# Nanobody mutations at the surface of a response regulatory domain

A phenylalanine stands near the start of a helix in the target, a response regulatory domain-containing protein from the Microgenomates group. Beside it lie a glutamate and a loop bearing a methionine and a lysine. The binder is a 120-residue nanobody.

Target sequence: MKSILLVEDDLDIQTIYSQKLELEGYKVLLASDAHQGLSILKSDHQDLILLDIMLPGKINGFEFLEYIKKDEKLKNIPIIVLTNLDTEKESALRLGARDYLIKANTNLNEIVAKVKKYI

Starting nanobody: QVQLQESGGGLVQPGGSLRLSCTASESIDNFFFMGWYRQISGKERELVARIGSLGLYTDYSDSVKGRFTITRDNTKNTVYLQMNSLKRGDTAVYYCNASRIRNKKLDDIWGQGTQVTVSS

Here is the predicted structure of the unmutated complex.
Amino acid sequence: MKSILLVEDDLDIQTIYSQKLELEGYKVLLASDAHQGLSILKSDHQDLILLDIMLPGKINGFEFLEYIKKDEKLKNIPIIVLTNLDTEKESALRLGARDYLIKANTNLNEIVAKVKKYI
Amino acid sequence: QVQLQESGGGLVQPGGSLRLSCTASESIDNFFFMGWYRQISGKERELVARIGSLGLYTDYSDSVKGRFTITRDNTKNTVYLQMNSLKRGDTAVYYCNASRIRNKKLDDIWGQGTQVTVSS
């Protein structure tokens, strides 16, 4: 079973996305901020990360992305950015995100299709 | 009401250096981005450099890469722009910018600007 880390601070969105992905046969781990996401990655293997870069707290989503992509053990994990911040696509792709999706423009089946593309 | 106070602008010869400072009226620990934009006379305001909340992420315009360095000191609520090897084309008003999350959007806060003039 492939495991997905969803880093998303909105609990309703966490529920919607995790339920859909679990129905599609994925294990989903949830983090509400970057610190929780990094803690999970230290203890559990993840096959893909879904990341909202609009994260609260001291570690923003861009710093999370850069940290992962500079870590020799984590850098090969595909990261799909899934966010409503629509101005930062090129910056995220330069940092090594595999894809950049706007939540308001992306239905659940499209999210699943993108996940399947990379795992 | 976060306020940003810029300092360090002025007149400098080509090839010279300046350091800009921007101090916030409150803690910058949780600001999503802080950075510098500039407006060259007759042009749109453009990104110069920005830095993430921990300083792990930096982004520079191509025109300043290798010459300018952005840093932050959260204990002083300040970001710095070290500008080396200045060129006449770097002449502009430089604006400090901070972004934070409000109502699930990035909200921008701007300083009043400081003039940098590169001239012999």

All structures here are predicted, and every effect on binding is a computational judgement of the modelled interface, not a measurement. Residues are numbered sequentially along each chain, without an antibody scheme.

At the start, binder CDR1 meets target Phe62 and Lys58, CDR2 surrounds target Glu63 and reaches Glu88 and Arg94, and CDR3 covers target Met54. Each round mutates the binder and compares it with the reference, the best design so far.

## Round 1: p.Asn30Tyr/p.Leu54Asp

With p.Asn30Tyr/p.Leu54Asp, predicted affinity is much lower, and the variant cannot be placed reliably. In the reference, binder Asn30 in CDR1 only grazes target Gly57 and Lys58. Binder Leu54 in CDR2 rests against target Ile59 and Glu63, hydrogen-bonding to the latter through its backbone. An aspartate there may repel Glu63, although the tyrosine could also be responsible.

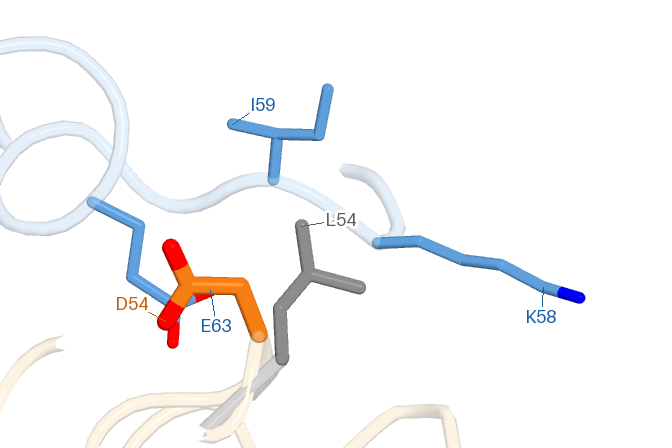
The p.Leu54Asp variant overlaid on the reference pose near target Lys58, Ile59 and Glu63, with the old side chain gray, the new one orange and target residues blue. These views use one predicted model apiece and draw its polar contacts as dashes; the description keeps to bonds found in a majority of the models.

## Round 2: p.Leu106Ile

The mutation p.Leu106Ile is expected to hurt greatly and leaves the binding mode uncertain. Binder Leu106 in CDR3 lies against target Met54 and Leu85. Isoleucine is equally hydrophobic but branches nearer the backbone, so shape may matter here. The contacts alone do not explain so large an effect.

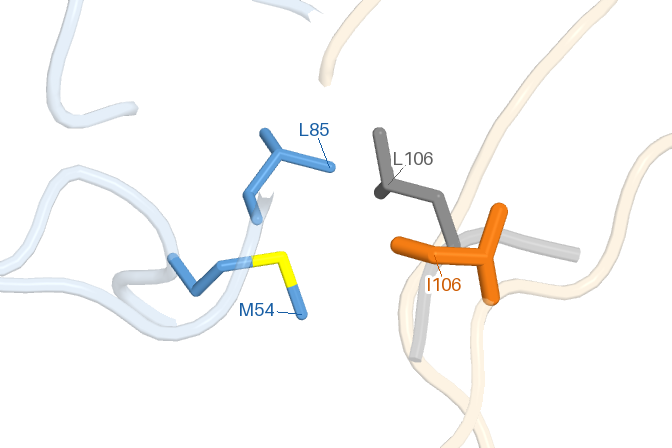
The p.Leu106Ile variant overlaid on the reference pose, with target Met54 and Leu85.

## Round 3: p.Phe32Ser/p.Asp59Tyr

The p.Phe32Ser/p.Asp59Tyr variant is expected to be a far weaker binder, with no dependable pose. Binder Phe32 in CDR1 nestles among target Ile53, Asn60 and Phe62, while binder Asp59 in CDR2 forms a salt bridge with target Arg94. The pair removes both an aromatic ring and a complementary charge, and their costs cannot be separated.

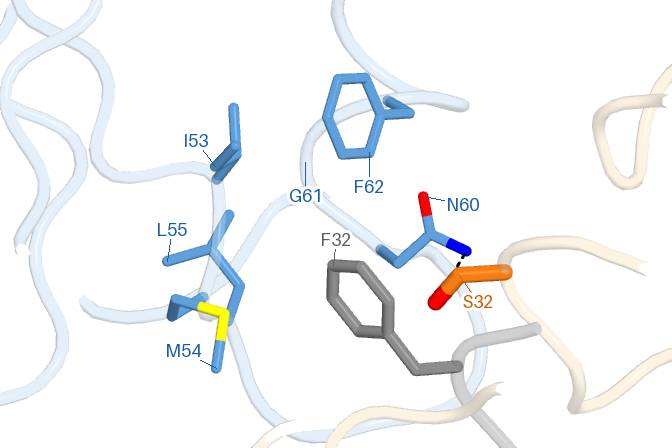
Close-up of p.Phe32Ser with target Ile53, Met54, Asn60 and Phe62.

## Round 4: p.Ser53Asp

Predicted affinity falls sharply with p.Ser53Asp, and no trustworthy complex emerges. Binder Ser53 in CDR2 hydrogen-bonds to the backbone of target Lys58 and Asn60, and its own backbone bonds to target Glu63. Aspartate normally cannot donate a hydrogen bond from its side chain, and its charge probably sits poorly near backbone carbonyls and a glutamate.

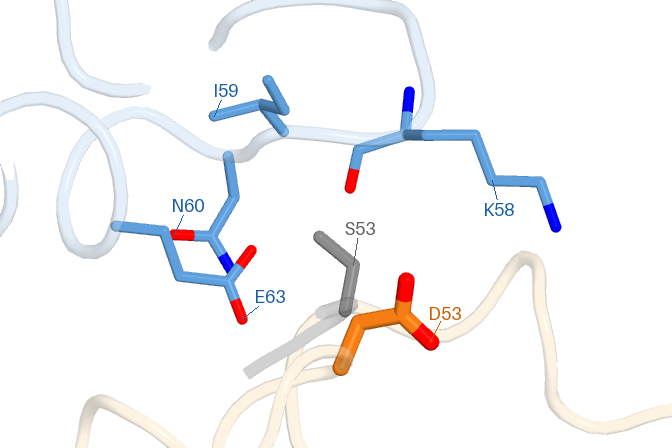
Close-up of p.Ser53Asp with target Lys58, Ile59, Asn60 and Glu63.

## Round 5: p.Asp29Trp/p.Asn30Tyr

Together, p.Asp29Trp/p.Asn30Tyr are expected to hurt badly, and the pose becomes unreliable. Binder Asp29 in CDR1 leans against target Lys58 and forms a salt bridge with it, while binder Asn30 makes only glancing contact. Lost charge pairing or added bulk could be the cause. Tyr30 also appeared in round 1 but has not been tested alone.

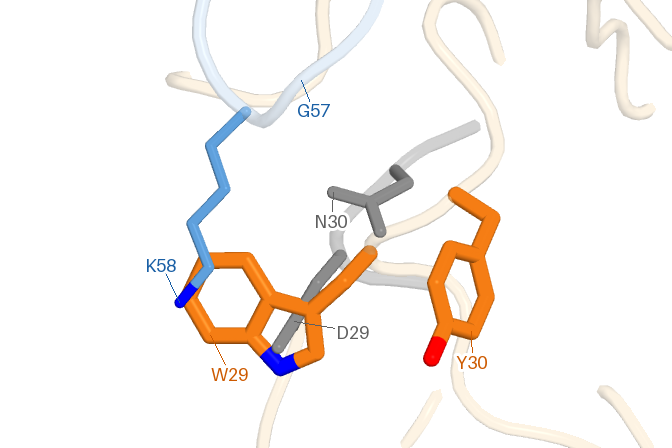
The p.Asp29Trp/p.Asn30Tyr variant overlaid on the reference pose, with target Gly57 and Lys58.

## Round 6: p.Leu56Tyr/p.Tyr57Asp

For p.Leu56Tyr/p.Tyr57Asp, predicted affinity is far lower and the docking is uncertain. In CDR2, the backbone of binder Leu56 bonds to target Glu63, and binder Tyr57 covers target Phe62 and Leu95. Aspartate is a poor partner for that hydrophobic patch, which plausibly contributes, though the change at binder position 56 may also matter.

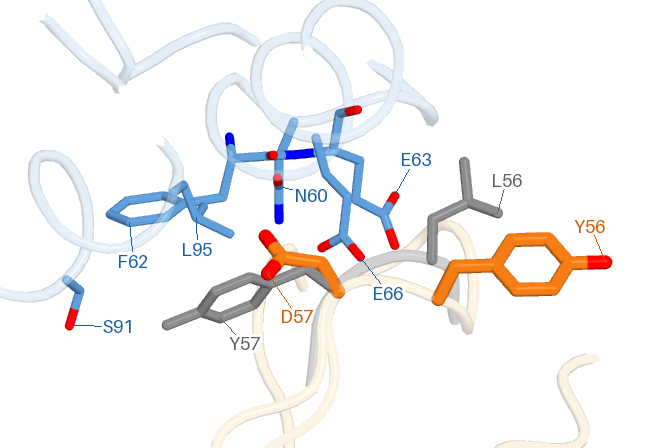
The p.Leu56Tyr/p.Tyr57Asp variant overlaid on the reference pose, with target Phe62, Glu63, Glu66 and Leu95.

## Round 7: p.Ser53Tyr/p.Ile101Thr

The combination p.Ser53Tyr/p.Ile101Thr is expected to give a weaker binder. Binder Tyr53 lies against target Lys58 and keeps its backbone bond to Glu63, but lacks serine's bonds to the target loop. In CDR3, binder Ile101 contacts target Met54 and Leu55, whereas the smaller Thr101 reaches only Met54. Binder Leu56 also loses its bond to target Glu63. Any of these losses may contribute.

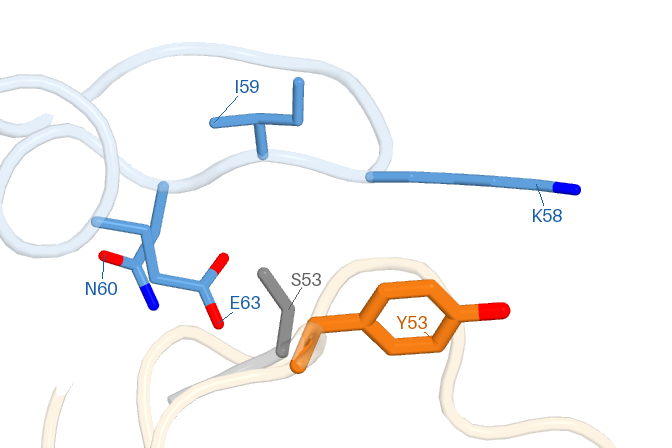
Close-up of p.Ser53Tyr with target Lys58, Ile59, Asn60 and Glu63.

## Round 8: p.Phe32Gly

On its own, p.Phe32Gly lowers predicted affinity greatly and yields no convincing pose. Glycine removes the ring that fits against target Ile53, Asn60 and Phe62. It may also loosen the binder backbone where it bonds to Asn60. The result suggests that losing binder Phe32 could have been enough to explain round 3.

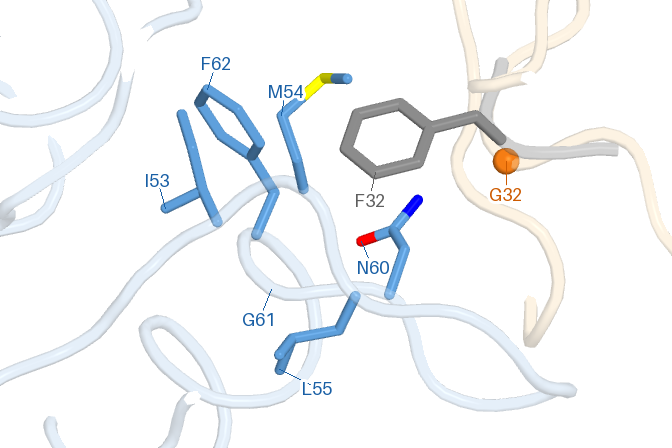
The p.Phe32Gly variant overlaid on the reference pose, with target Ile53, Met54, Asn60 and Phe62.

## Round 9: p.Gly55Phe

Introducing p.Gly55Phe is expected to hurt severely, and the complex is not modelled with confidence. Binder Gly55 in CDR2 merely brushes target Glu63. Glycine permits backbone angles that other residues disfavor, so phenylalanine may distort the turn around Glu63 or simply lack room.

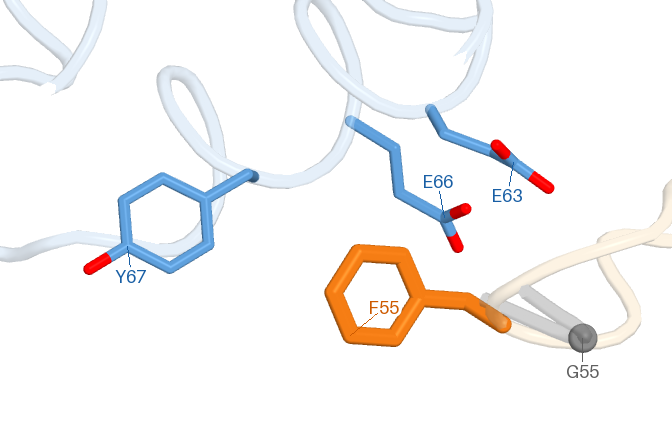
Close-up of p.Gly55Phe with target Glu63, Glu66 and Tyr67.

## Round 10: p.Gly52Ile/p.Leu54Phe

A much weaker binder is predicted for p.Gly52Ile/p.Leu54Phe, whose placement is doubtful. Binder Gly52 in CDR2 skims target Asn60 and Glu63, and binder Leu54 already contacts target Ile59 and Glu63. Both mutations add bulk where the chains approach closely, so crowding by either is plausible. The starting design remains the reference.

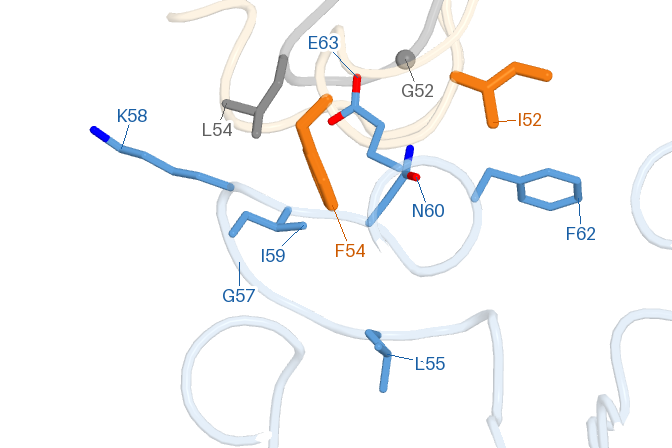
The p.Gly52Ile/p.Leu54Phe variant overlaid on the reference pose, with target Lys58, Ile59, Asn60 and Glu63.

## Round 11: p.Ser53Asn

With p.Ser53Asn, predicted affinity is higher. Binder Asn53 hydrogen-bonds to the backbone of target Gly57 and Lys58 and rests against Lys58, giving up serine's bonds to target Asn60 and Glu63. The amide reaches farther than serine's hydroxyl and, unlike the similarly sized aspartate, is a neutral donor. That seems to suit the target loop, and the variant becomes the reference.

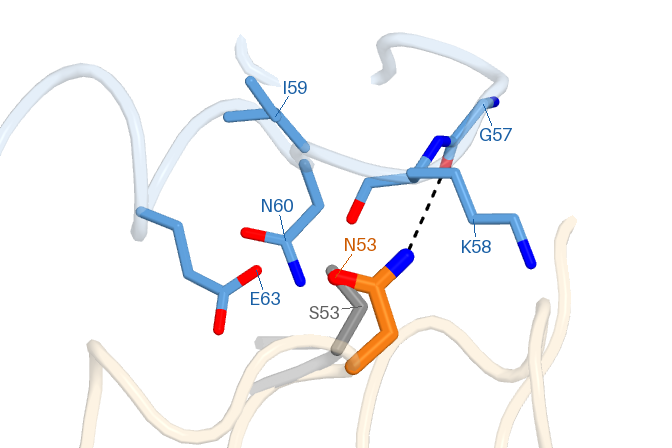
Close-up of p.Ser53Asn with target Gly57, Lys58, Asn60 and Glu63.

## Round 12: p.Asn53Tyr/p.Leu106Tyr

The pair p.Asn53Tyr/p.Leu106Tyr is expected to hurt considerably, leaving no credible pose. It removes the binder amide that bonds to target Gly57 and Lys58, and replaces the leucine against target Met54 and Leu85 with a larger, partly polar ring. Earlier rounds suggest that both positions are sensitive, so neither can be singled out.

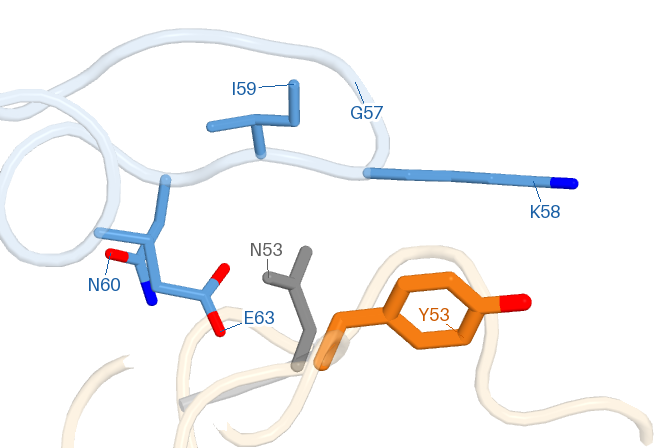
Close-up of p.Asn53Tyr with target Gly57, Lys58, Asn60 and Glu63.

## Round 13: p.Gly52Ala/p.Ile101Arg

The p.Gly52Ala/p.Ile101Arg variant is expected to be a stronger binder. Binder Ala52 settles against target Glu63, which glycine only skimmed. Binder Ile101 contacts just target Met54 in this reference. Arg101 forms a salt bridge with target Asp9, bonds to the Met54 backbone and lies along Met54, Leu55 and Pro56.

Arginine's long chain and charged tip appear to suit this mixed surface, although alanine may share the credit. Binder Phe32 loses contact with target Ile53, and binder Asn53 stops leaning on target Lys58. Both mutations are carried forward.

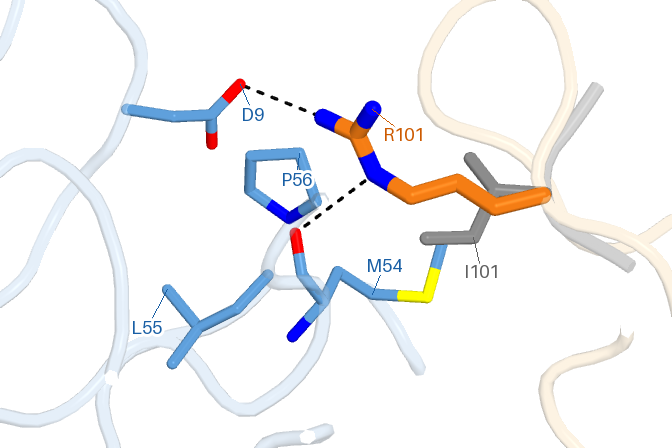
Close-up of p.Ile101Arg with target Asp9, Met54, Leu55 and Pro56.

## Round 14: p.Asn53Gly/p.Leu106Phe

Predicted affinity is lower for p.Asn53Gly/p.Leu106Phe. Binder Gly53 loses asparagine's bond to the target Lys58 backbone and only grazes Asn60 and Glu63. Binder Phe106 keeps leucine's partners, target Met54 and Leu85, and binder Lys104 gains a salt bridge with target Glu8. The missing amide is the clearest loss, but phenylalanine may also fit less well.

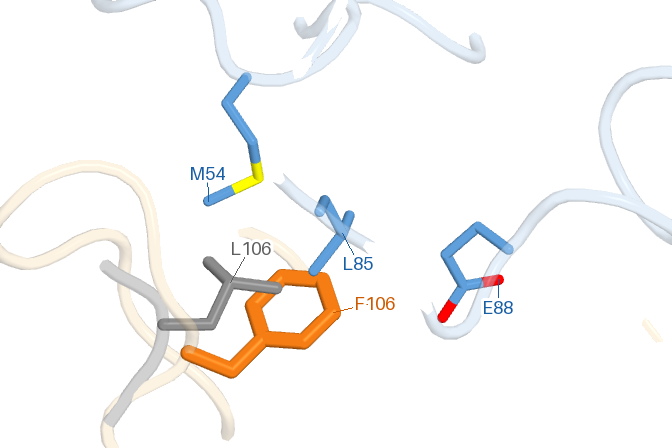
Close-up of p.Leu106Phe with target Met54, Leu85 and Glu88.

## Round 15: p.Leu54Ala/p.Arg100Val

The mutations p.Leu54Ala/p.Arg100Val are expected to help. Binder Ala54 gives up leucine's side-chain contact with target Ile59 and Glu63, but stays against Lys58 and keeps its backbone bond to Glu63. It also adds a main-chain hydrogen bond with the Lys58 backbone. Binder Asn53 regains its bond to target Gly57 and its contact with Lys58, and binder Tyr57 now touches target Glu63.

The smaller side chain may let CDR2 seat more closely. Neither Arg100 nor Val100 in binder CDR3 makes lasting contact with the target, though an indirect effect is possible. Both mutations enter the reference.

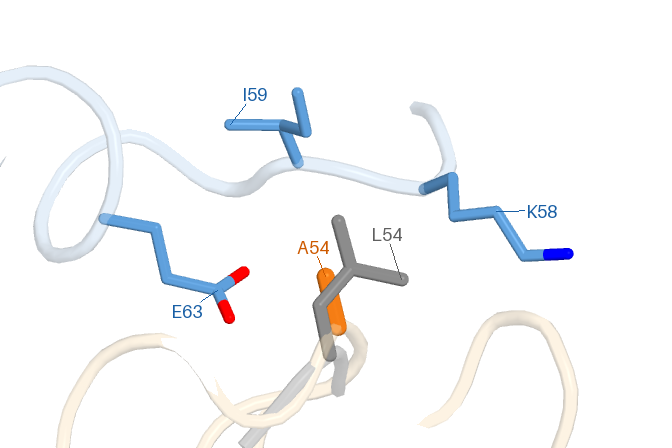
Close-up of p.Leu54Ala with target Lys58, Ile59 and Glu63.

## Round 16: p.Phe32Gln

With p.Phe32Gln, a far weaker binder is predicted. Binder Gln32 keeps the backbone bond to target Asn60 and adds hydrogen bonds to Asn60 and the Leu55 backbone. However, the ring's contacts with target Met54, Asn60 and Phe62 disappear, and binder Arg101 no longer lies against Met54. As with serine and glycine, the likely cost is lost aromatic packing, which polar bonds apparently cannot replace.

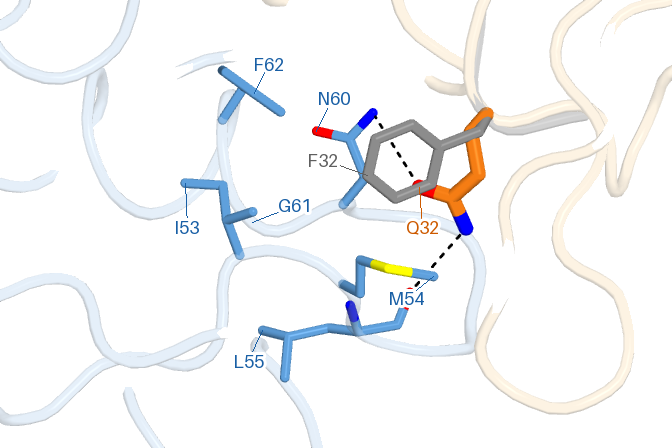
Close-up of p.Phe32Gln with target Met54, Leu55, Asn60 and Phe62.

## Round 17: p.Ala52Phe/p.Lys105Val

Under p.Ala52Phe/p.Lys105Val, predicted affinity drops steeply. Binder Phe52 reaches target Phe62 as well as Glu63, but binder Phe33 and Tyr57 both lose Phe62, and Tyr57 trades target Glu63 for Glu66. The new ring probably displaces its neighbors. Binder Val105 in CDR3, like the lysine before it, only brushes target Met54, so its part is unclear.

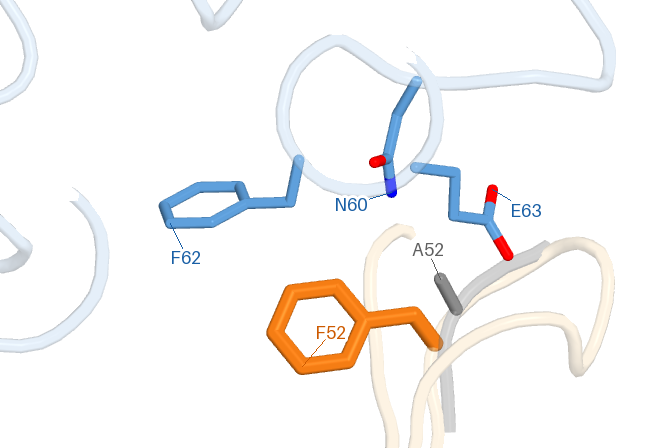
Close-up of p.Ala52Phe with target Asn60, Phe62 and Glu63.

## Round 18: p.Leu56Phe/p.Tyr57Asn

The p.Leu56Phe/p.Tyr57Asn combination is expected to hurt substantially. Binder Leu56 rests on target Glu63 and bonds to it through the backbone, whereas Phe56 merely grazes Glu66. Binder Tyr57 spans target Phe62, Glu63 and Leu95, but Asn57 retains only faint contact with Leu95. This part of CDR2 seems to lose its hold on the helix, through either mutation or both.

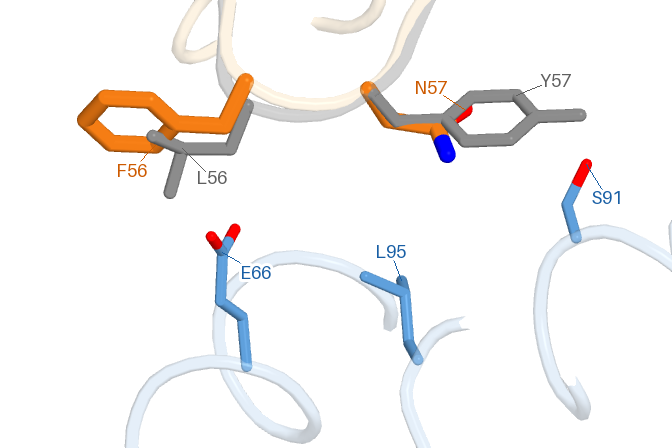
Close-up of p.Leu56Phe/p.Tyr57Asn, with the reference binder overlaid on the new pose near target Glu66, Ser91 and Leu95.

## The resulting design and what the target favors

The best design is that of round 15, carrying p.Gly52Ala/p.Ser53Asn/p.Leu54Ala/p.Arg100Val/p.Ile101Arg. Its interface is modelled confidently, and its predicted affinity is much higher than the starting design's.

Final nanobody: QVQLQESGGGLVQPGGSLRLSCTASESIDNFFFMGWYRQISGKERELVARIANAGLYTDYSDSVKGRFTITRDNTKNTVYLQMNSLKRGDTAVYYCNASVRRNKKLDDIWGQGTQVTVSS

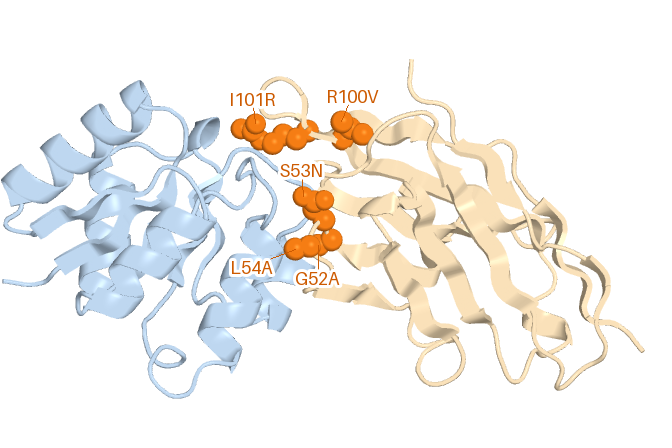
The whole final complex, with the target pale blue, the binder pale orange and side chains that differ from the start as orange spheres.

The predictions favor aromatic cover for target Phe62, supplied by binder Phe32, Phe33 and Tyr57. The evidence is clearest for Phe32, which is also mutated alone. Around target Lys58 and Glu63 they favor a compact CDR2, with alanine at binder positions 52 and 54, a neutral amide donor at 53, glycine at 55 and leucine at 56. The backbone of binder residues 54 to 56 hydrogen-bonds to target Glu63.

Near target Met54, the favored design has binder Leu106 against Met54 and Leu85, and binder Arg101 reaching target Asp9. It also pairs binder Lys104 with target Asp9, binder Arg50 with target Glu88, and binder Asp59 with target Arg94, although these salt bridges are not tested individually.

The predictions disfavor small or polar replacements for binder Phe32, negative charge at binder position 53, a ring at 55 and isoleucine at 106. On the weaker evidence of paired mutations, they also argue against bulky residues at binder position 52, aspartate or phenylalanine at 54, and loss of the ring at 57.